Researcher: The target is UPF0213 protein Reut_B5558, from Pseudomonadota: MSVERQWYLYLLECTGGSIYTGITTDVARRFAQHQAGKGAKYTRSRKPLRVLGQVAFPSKSEALKAELATKRMSSAQKIAFCAKLEQPET

The starting minibinder is: SLSKEDLEELKKVLEKLKEAYKKYKEGKISFEILKYHFASLALSIIGDGTKELLKFMFKLLAKAAKKGMTYKEAIEELEKAIKEEEKKQ

Backbone model:
């Protein structure tokens, strides 16, 4: 197995209807940090309610490019980008 | 509406997705690699595409997610949408 961890772009629904975007190697752990008030300054004032979606990337560099790209996206576009499509039958 | 250049870019994306899906179906790449190909091609459009191309792509992505499409079905939907745009040319 590669020693390099997989990186994720993830979206959080926050109170007031806003969406927080971040990257991490462990979405569940990072979400818990946000809920405990130990995450970003933004999520301390707008409580994170749930993970809306996530997308895997092979490196931090690729995840950072995706995070930057979300600045060109509306809330609906972010959700569509991170949405899971179903695995096709083999 | 999409320019000829935008439409040609979408056709290139479609062919790359079809090729990746074929390799996935043949067992030559994993499902994780198939997903990465989709994400990578979407990111290239976001980085370099026109506003009209971005709107087109996101409309298709939103439809695919809402309907619970497989990656195969999403490729088929893109192909159909490209053919519909060609009729407008």
């Amino acid at each position: 197995m590669s020693v390099e961890r997989q990186w994720y772009l993830y979206l959080l629904e926050c109170t007031g209807g806003s969406i927080y975007t971040g990257i991490t190697t462990d979405v569940a752990r990072r979400f818990a940090q946000h809920q405990a008030g130990k995450g970003a300054k933004y999520t301390r004032s707008r409580k994170p309610l749930r993970v809306l979606g996530q997308v895997a990337f092979p490196s931090k560099s690729e995840a950072l490019k995706a995070e930057l790209a979300t600045k060109r996206m509306s809330s609906a576009q972010k959700i569509a980008f991170c949405a899971k499509l179903e695995q096709p039958e083999t | 509406s999409l320019s000829k250049e935008d439409l040609e870019e979408l056709k290139k994306v479609l062919e790359k997705l079809k090729e990746a899906y074929k390799k996935y179906k043949e067992g030559k790449i994993s499902f994780e690699i198939l997903k990465y190909h989709f994400a990578s091609l979407a990111l290239s459009i976001i980085g370099d595409g026109t506003k009209e191309l971005l709107k087109f792509m996101f409309k298709l992505l939103a439809k695919a997610a809402k309907k619970g499409m497989t990656y195969k079905e999403a490729i088929e939907e893109l192909e159909k949408a490209i053919k519909e745009e060609e009729k407008k040319q």

Modeller: All structures and changes in binding here are a computational model's predictions, not measurements.

Researcher: The first design changes Y to R at position 21 and Y to I at position 36. These tyrosines, in binder helices 1 and 2, rest on target P88 and P58 respectively. What happens?

Modeller: It is predicted to bind more weakly than the start, which stays as the working design. No reliable pose emerges. Aromatic rings stack well on proline, so either loss could matter.

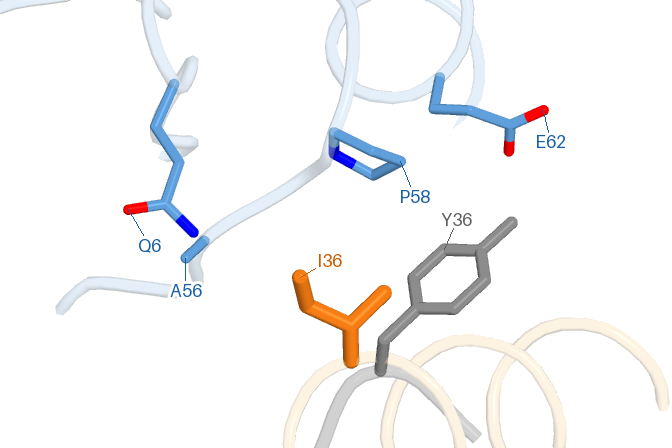
Y to I at position 36, overlaid on the earlier pose, with the old side chain gray, the new one orange and target residues including P58 and E62 blue. Throughout, dashed lines are the polar contacts of just the one model drawn; only those that persist from model to model count as bonds in the text.

Researcher: What about L to A at position 43? This helix 2 leucine touches target F57, A66 and F81.

Modeller: That design is predicted to bind more weakly, and its placement is uncertain. Alanine is probably too short to fill the hydrophobic space between those residues.

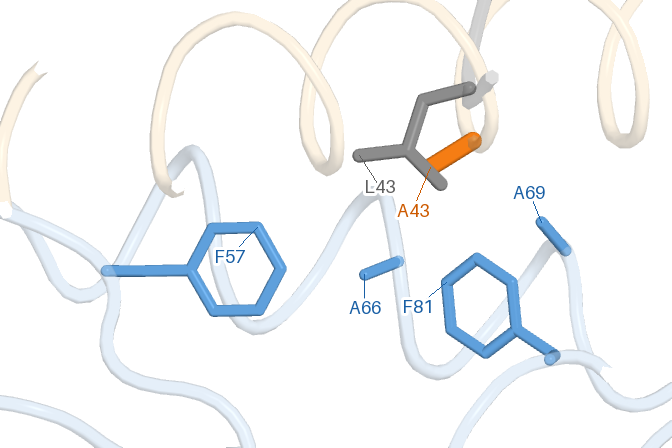
L to A at position 43, beside target F57, A66, A69 and F81.

Researcher: Take Y to H at position 21 with G to D at position 49. The tyrosine lies against target P88, while the loop glycine only grazes target R72.

Modeller: The pair is predicted to bind more weakly than the working design, with no dependable pose. Histidine offers a smaller, more polar ring, and aspartate may restrict the loop, but their effects can't be separated.

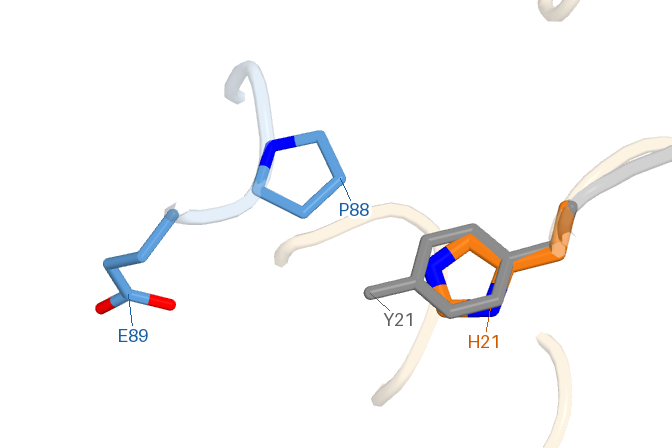
Y to H at position 21, overlaid on the earlier pose near target P88 and E89.

Researcher: Suppose F to E at position 31 accompanies L to A at position 43. In helix 2, the phenylalanine meets target Q87 and P88, and the leucine meets target F57, A66 and F81.

Modeller: This design is predicted to bind more weakly, and its contacts are unresolved. The alanine is unfavorable by itself, so this says little about the glutamate.

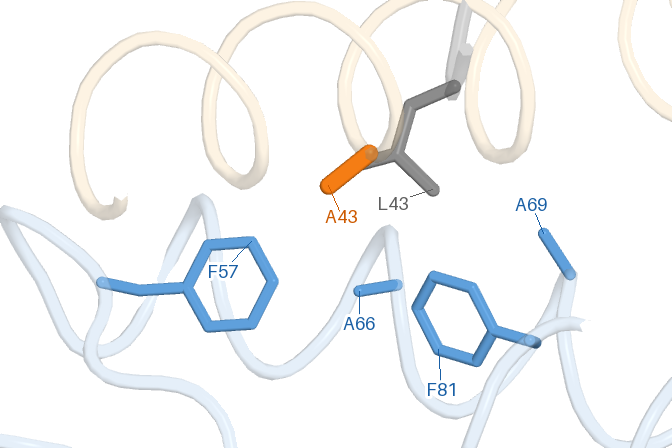
L to A at position 43, with target F57, A66, A69 and F81 around it.

Researcher: And L to R at position 43, where the leucine sits among target F57, A66 and F81?

Modeller: With arginine, the binder is predicted to bind more weakly and has no clear docking position. Length alone seems insufficient, since burying a charge among nonpolar side chains is usually costly.

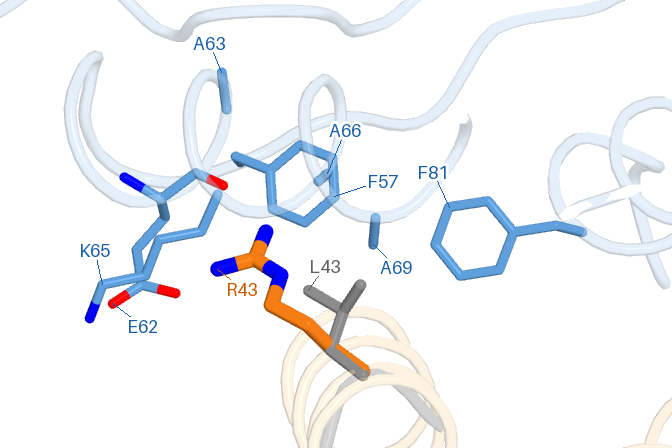
L to R at position 43, overlaid on the earlier pose among target F57, E62, A66 and F81.

Researcher: How does Y to K at position 36 fare, replacing the ring that lies on target P58?

Modeller: It is predicted to bind more weakly. The pose is too uncertain to read, but a flexible, charged lysine is probably a poor substitute for a flat ring against proline.

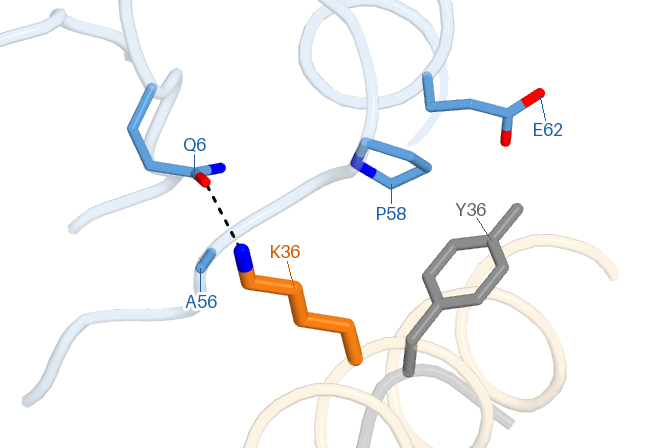
Y to K at position 36, near target A56, P58 and E62.

Researcher: Binder Y24, in helix 1, hydrogen bonds to target Q87 and touches target P88. What does Y to A at position 24 do?

Modeller: The design is predicted to bind more weakly, so the start remains the working design. There is no trustworthy pose, though a methyl group cannot make that hydrogen bond and likely covers less of the proline.

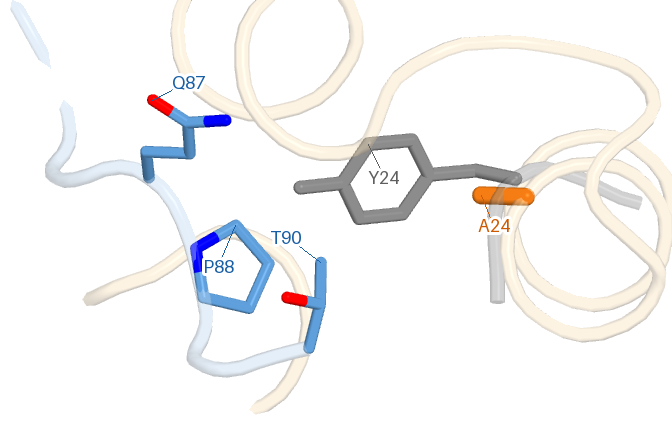
Y to A at position 24, overlaid on the earlier pose by target Q87, P88 and T90.

Researcher: Consider F to L at position 58 with T to S at position 70. The helix 3 phenylalanine contacts target M73 and Q77, and the loop threonine contacts target E86, Q87 and P88.

Modeller: This design is predicted to bind much more tightly, and it becomes the working design. The leucine keeps both partners, while the serine only brushes target K84 and Q87. The pose shifts: binder Y24 leaves target Q87 and P88 for E89, and binder Y21 also leaves that proline. Binder K35 gains target L85, and binder A39 gains target V55. The smaller side chains may let the binder settle better, but neither mutation can be credited alone.

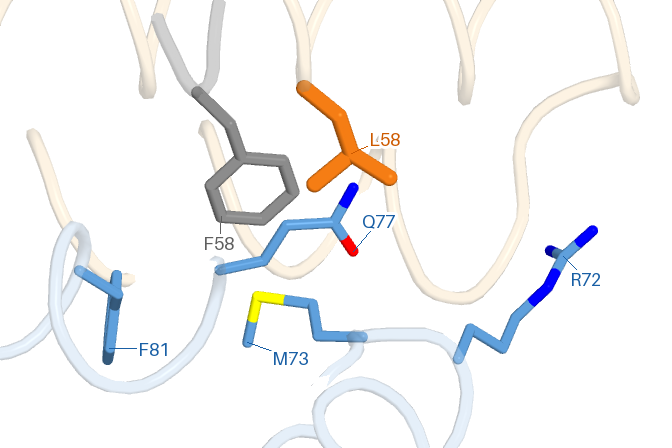
F to L at position 58, beside target R72, M73, Q77 and F81.

Researcher: From there, what about A to F at position 39 and Y to L at position 71? The helix 2 alanine touches target V55 and F81. The helix 4 tyrosine lies against target K84 and hydrogen bonds to its backbone.

Modeller: The combination is predicted to bind much more weakly, without a convincing pose. Phenylalanine may crowd a close fit, and leucine lacks the tyrosine's ring and hydroxyl. Either could be responsible.

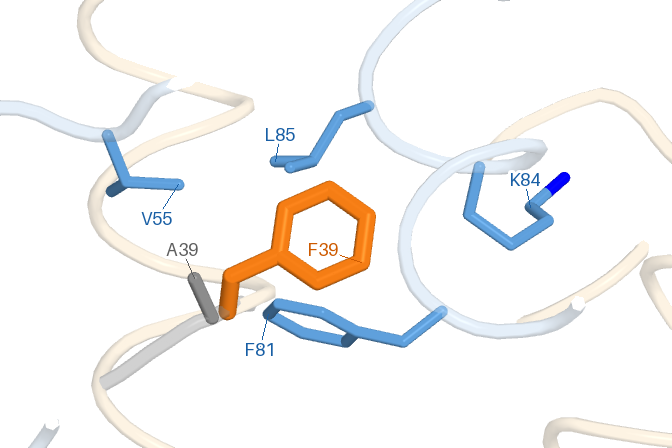
A to F at position 39, near target V55, F81, K84 and L85.

Researcher: And L to A at position 61, in helix 3, where the leucine leans on target F81?

Modeller: That is predicted to bind much more weakly than the working design. The alanine makes no consistent contact with the target, suggesting that the position needs leucine's nonpolar reach.

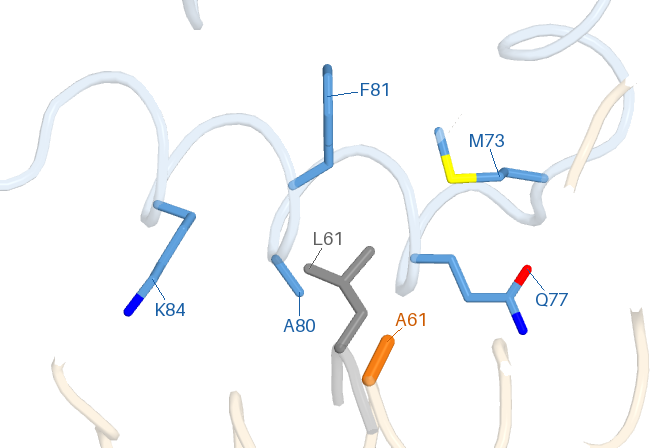
L to A at position 61, with target A80, F81 and K84 nearby.

Researcher: What follows from F to P at position 31 with A to E at position 65? The phenylalanine now touches target P88 and E89, and the helix 3 alanine touches target A80.

Modeller: The design is predicted to bind more weakly. The proline has no lasting target contact, whereas the glutamate still meets target A80. Binder Y71 gains target E89 but loses its hydrogen bond to target K84, and binder A39 loses target F81. Removing the ring or straining helix 2 with proline could explain it, though the glutamate may contribute.

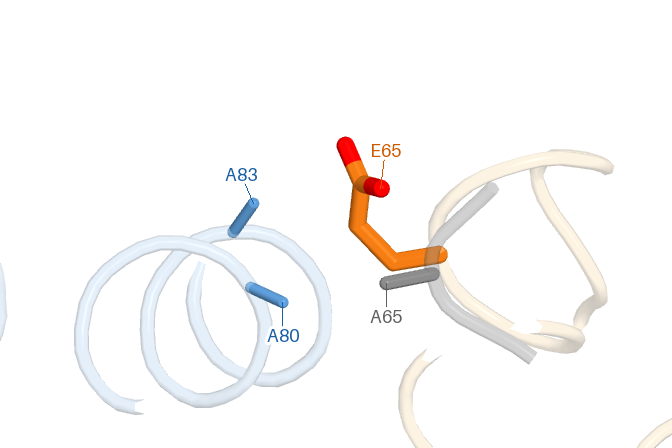
A to E at position 65, beside target A80 and A83.

Researcher: Binder L43 now sits against target A66, A69 and F81. How about L to Y at position 43?

Modeller: The tyrosine version is predicted to bind much more weakly and can't be placed with confidence. Together with alanine and arginine, it suggests a snug site suited to a medium-sized, nonpolar side chain.

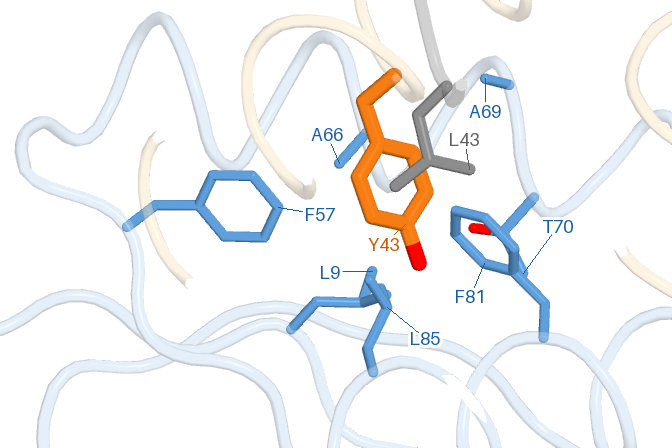
L to Y at position 43, among target F57, A66, A69, T70 and F81.

Researcher: What about I to L at position 46? This helix 2 residue touches target M73, and its backbone hydrogen bonds to target R72.

Modeller: It is predicted to bind much more weakly. Both interactions persist, and binder L61 and Y71 even gain target A80 and E89 respectively, so the contacts don't explain the result. Isoleucine's branching near the backbone may simply fit better.

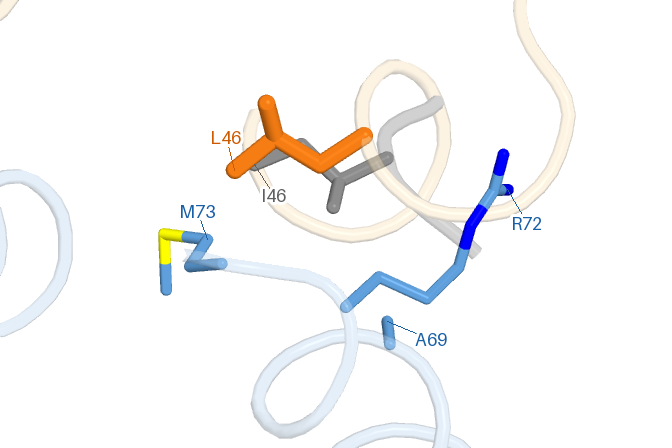
I to L at position 46, near target A69, R72 and M73.

Researcher: And A to T at position 74? This helix 4 alanine has no regular contact with the target.

Modeller: With threonine, the binder is predicted to bind much more tightly, making this the working design. The new side chain meets target K84, as do binder F38 and A64. Binder Y71 gains target L85 while losing its hydrogen bond to target K84, and binder A39 loses target F81. Threonine's extra bulk plausibly helps enclose the long hydrocarbon portion of the target lysine.

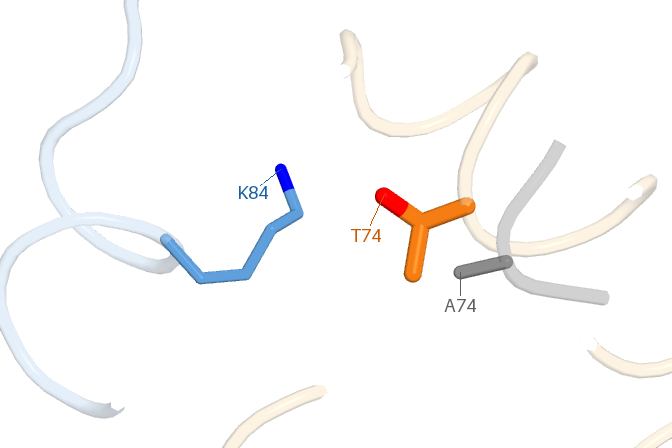
A to T at position 74, beside target K84.

Researcher: What does F to V at position 38 do, at the helix 2 ring that touches target K84?

Modeller: That design is predicted to bind more weakly. Valine touches target L85 instead, and binder L61 picks up target A80 and F81. Those gains apparently don't make up for a broad ring alongside the lysine.

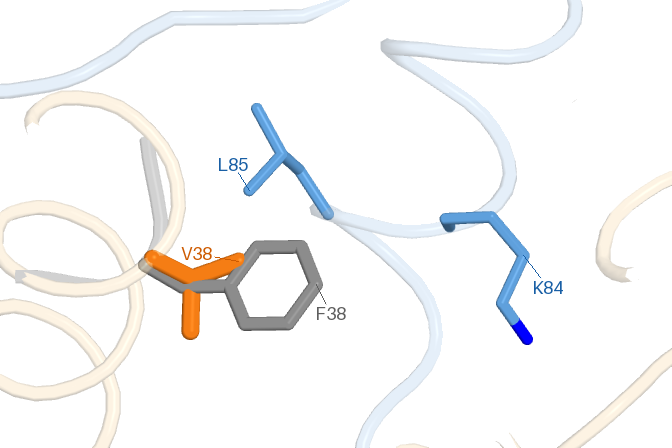
F to V at position 38, next to target K84 and L85.

Researcher: How does Y to I at position 36 fare alone? Here the tyrosine lies on target F57 and P58 and hydrogen bonds to target E62.

Modeller: It is predicted to bind much more weakly. Isoleucine reaches only target A56. Binder K35 loses its bonds to target Q54 and E86, and binder D48 loses its salt bridge to target K65. New contacts link binder F31, K35 and I46 to target P88, L85 and A69 respectively, without compensating. Tyrosine likely suits this spot by providing both a ring and a hydroxyl, which isoleucine and lysine lack.

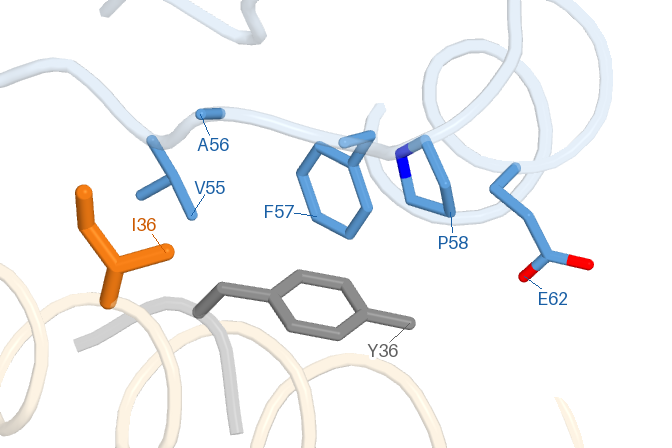
Y to I at position 36, with target A56, F57, P58 and E62.

Researcher: Consider K to Q at position 35. This helix 2 lysine touches target L85, hydrogen bonds to the backbone of target Q54 and forms a salt bridge with target E86.

Modeller: The glutamine design is predicted to bind more weakly. Those interactions give way to a hydrogen bond with the backbone of target L85. Binder Y71 also loses that leucine, while binder A39 regains target F81. The missing positive charge is a likely cause, since glutamine cannot form the salt bridge.

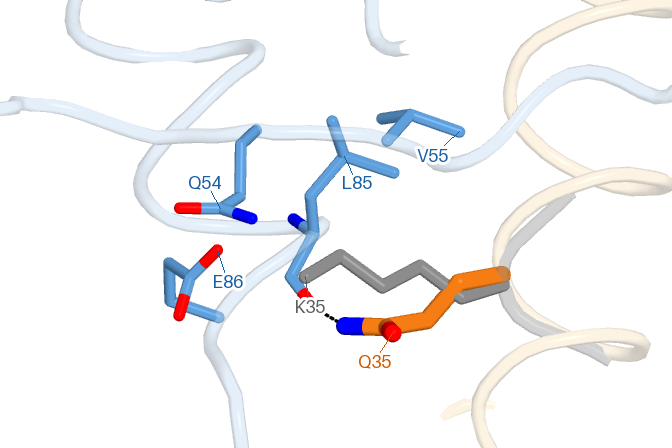
K to Q at position 35, near target Q54, V55, L85 and E86.

Researcher: What about I to E at position 46 with L to E at position 61? The isoleucine contacts target M73 and, through its backbone, target R72. The leucine now rests on target K84.

Modeller: The pair is predicted to bind much more weakly, so the working design stands. No credible pose emerges. Despite the positive target residues nearby, these positions probably depend on nonpolar packing, though the loss can't be assigned to either mutation.

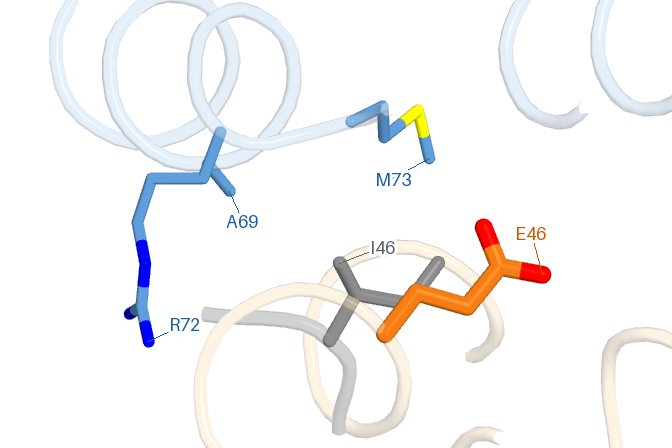
I to E at position 46, beside target A69, R72 and M73.

Researcher: Which design comes out best overall?

Modeller: It carries F to L at position 58, T to S at position 70 and A to T at position 74, and is predicted to bind much more tightly than the start, with a confidently modelled interface. Its sequence is: SLSKEDLEELKKVLEKLKEAYKKYKEGKISFEILKYHFASLALSIIGDGTKELLKFMLKLLAKAAKKGMSYKETIEELEKAIKEEEKKQ

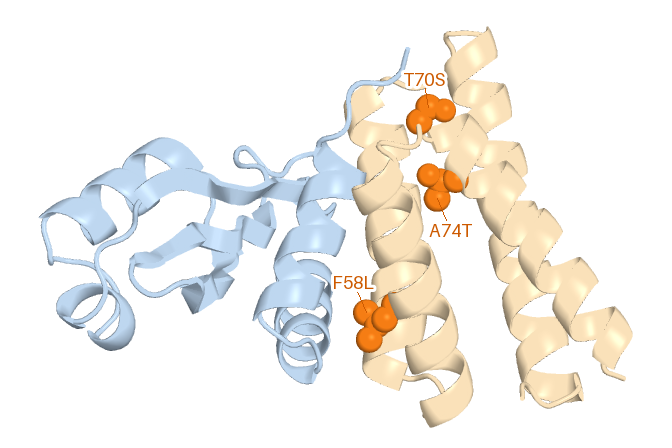
The whole final complex, with the target pale blue, the binder pale orange and the side chains that differ from the start as orange spheres.

Researcher: What does this target want from a binder?

Modeller: The predictions favor a closely fitted nonpolar center on helix 2: leucine at position 43 against target A66, A69, T70 and F81, and isoleucine at 46 against target M73. Beside it, they favor tyrosine at 36 for target F57, P58 and E62, and a positive lysine at 35 for target E86.

They also favor surrounding target K84 with a ring at binder position 38, leucine at 61 and threonine at 74. Leucine at 58 and serine at 70 are supported only as a pair, and the case for keeping binder A39 small and Y21, F31 and Y71 aromatic likewise rests on combined mutations.

For tighter predicted binding, avoid shrinking, charging or enlarging binder L43, trimming binder Y24 or L61 to alanine, removing the rings at 36 and 38, or neutralizing position 35. Shape appears to matter as well as hydrophobicity, since even leucine in place of isoleucine at 46 carries a large predicted cost.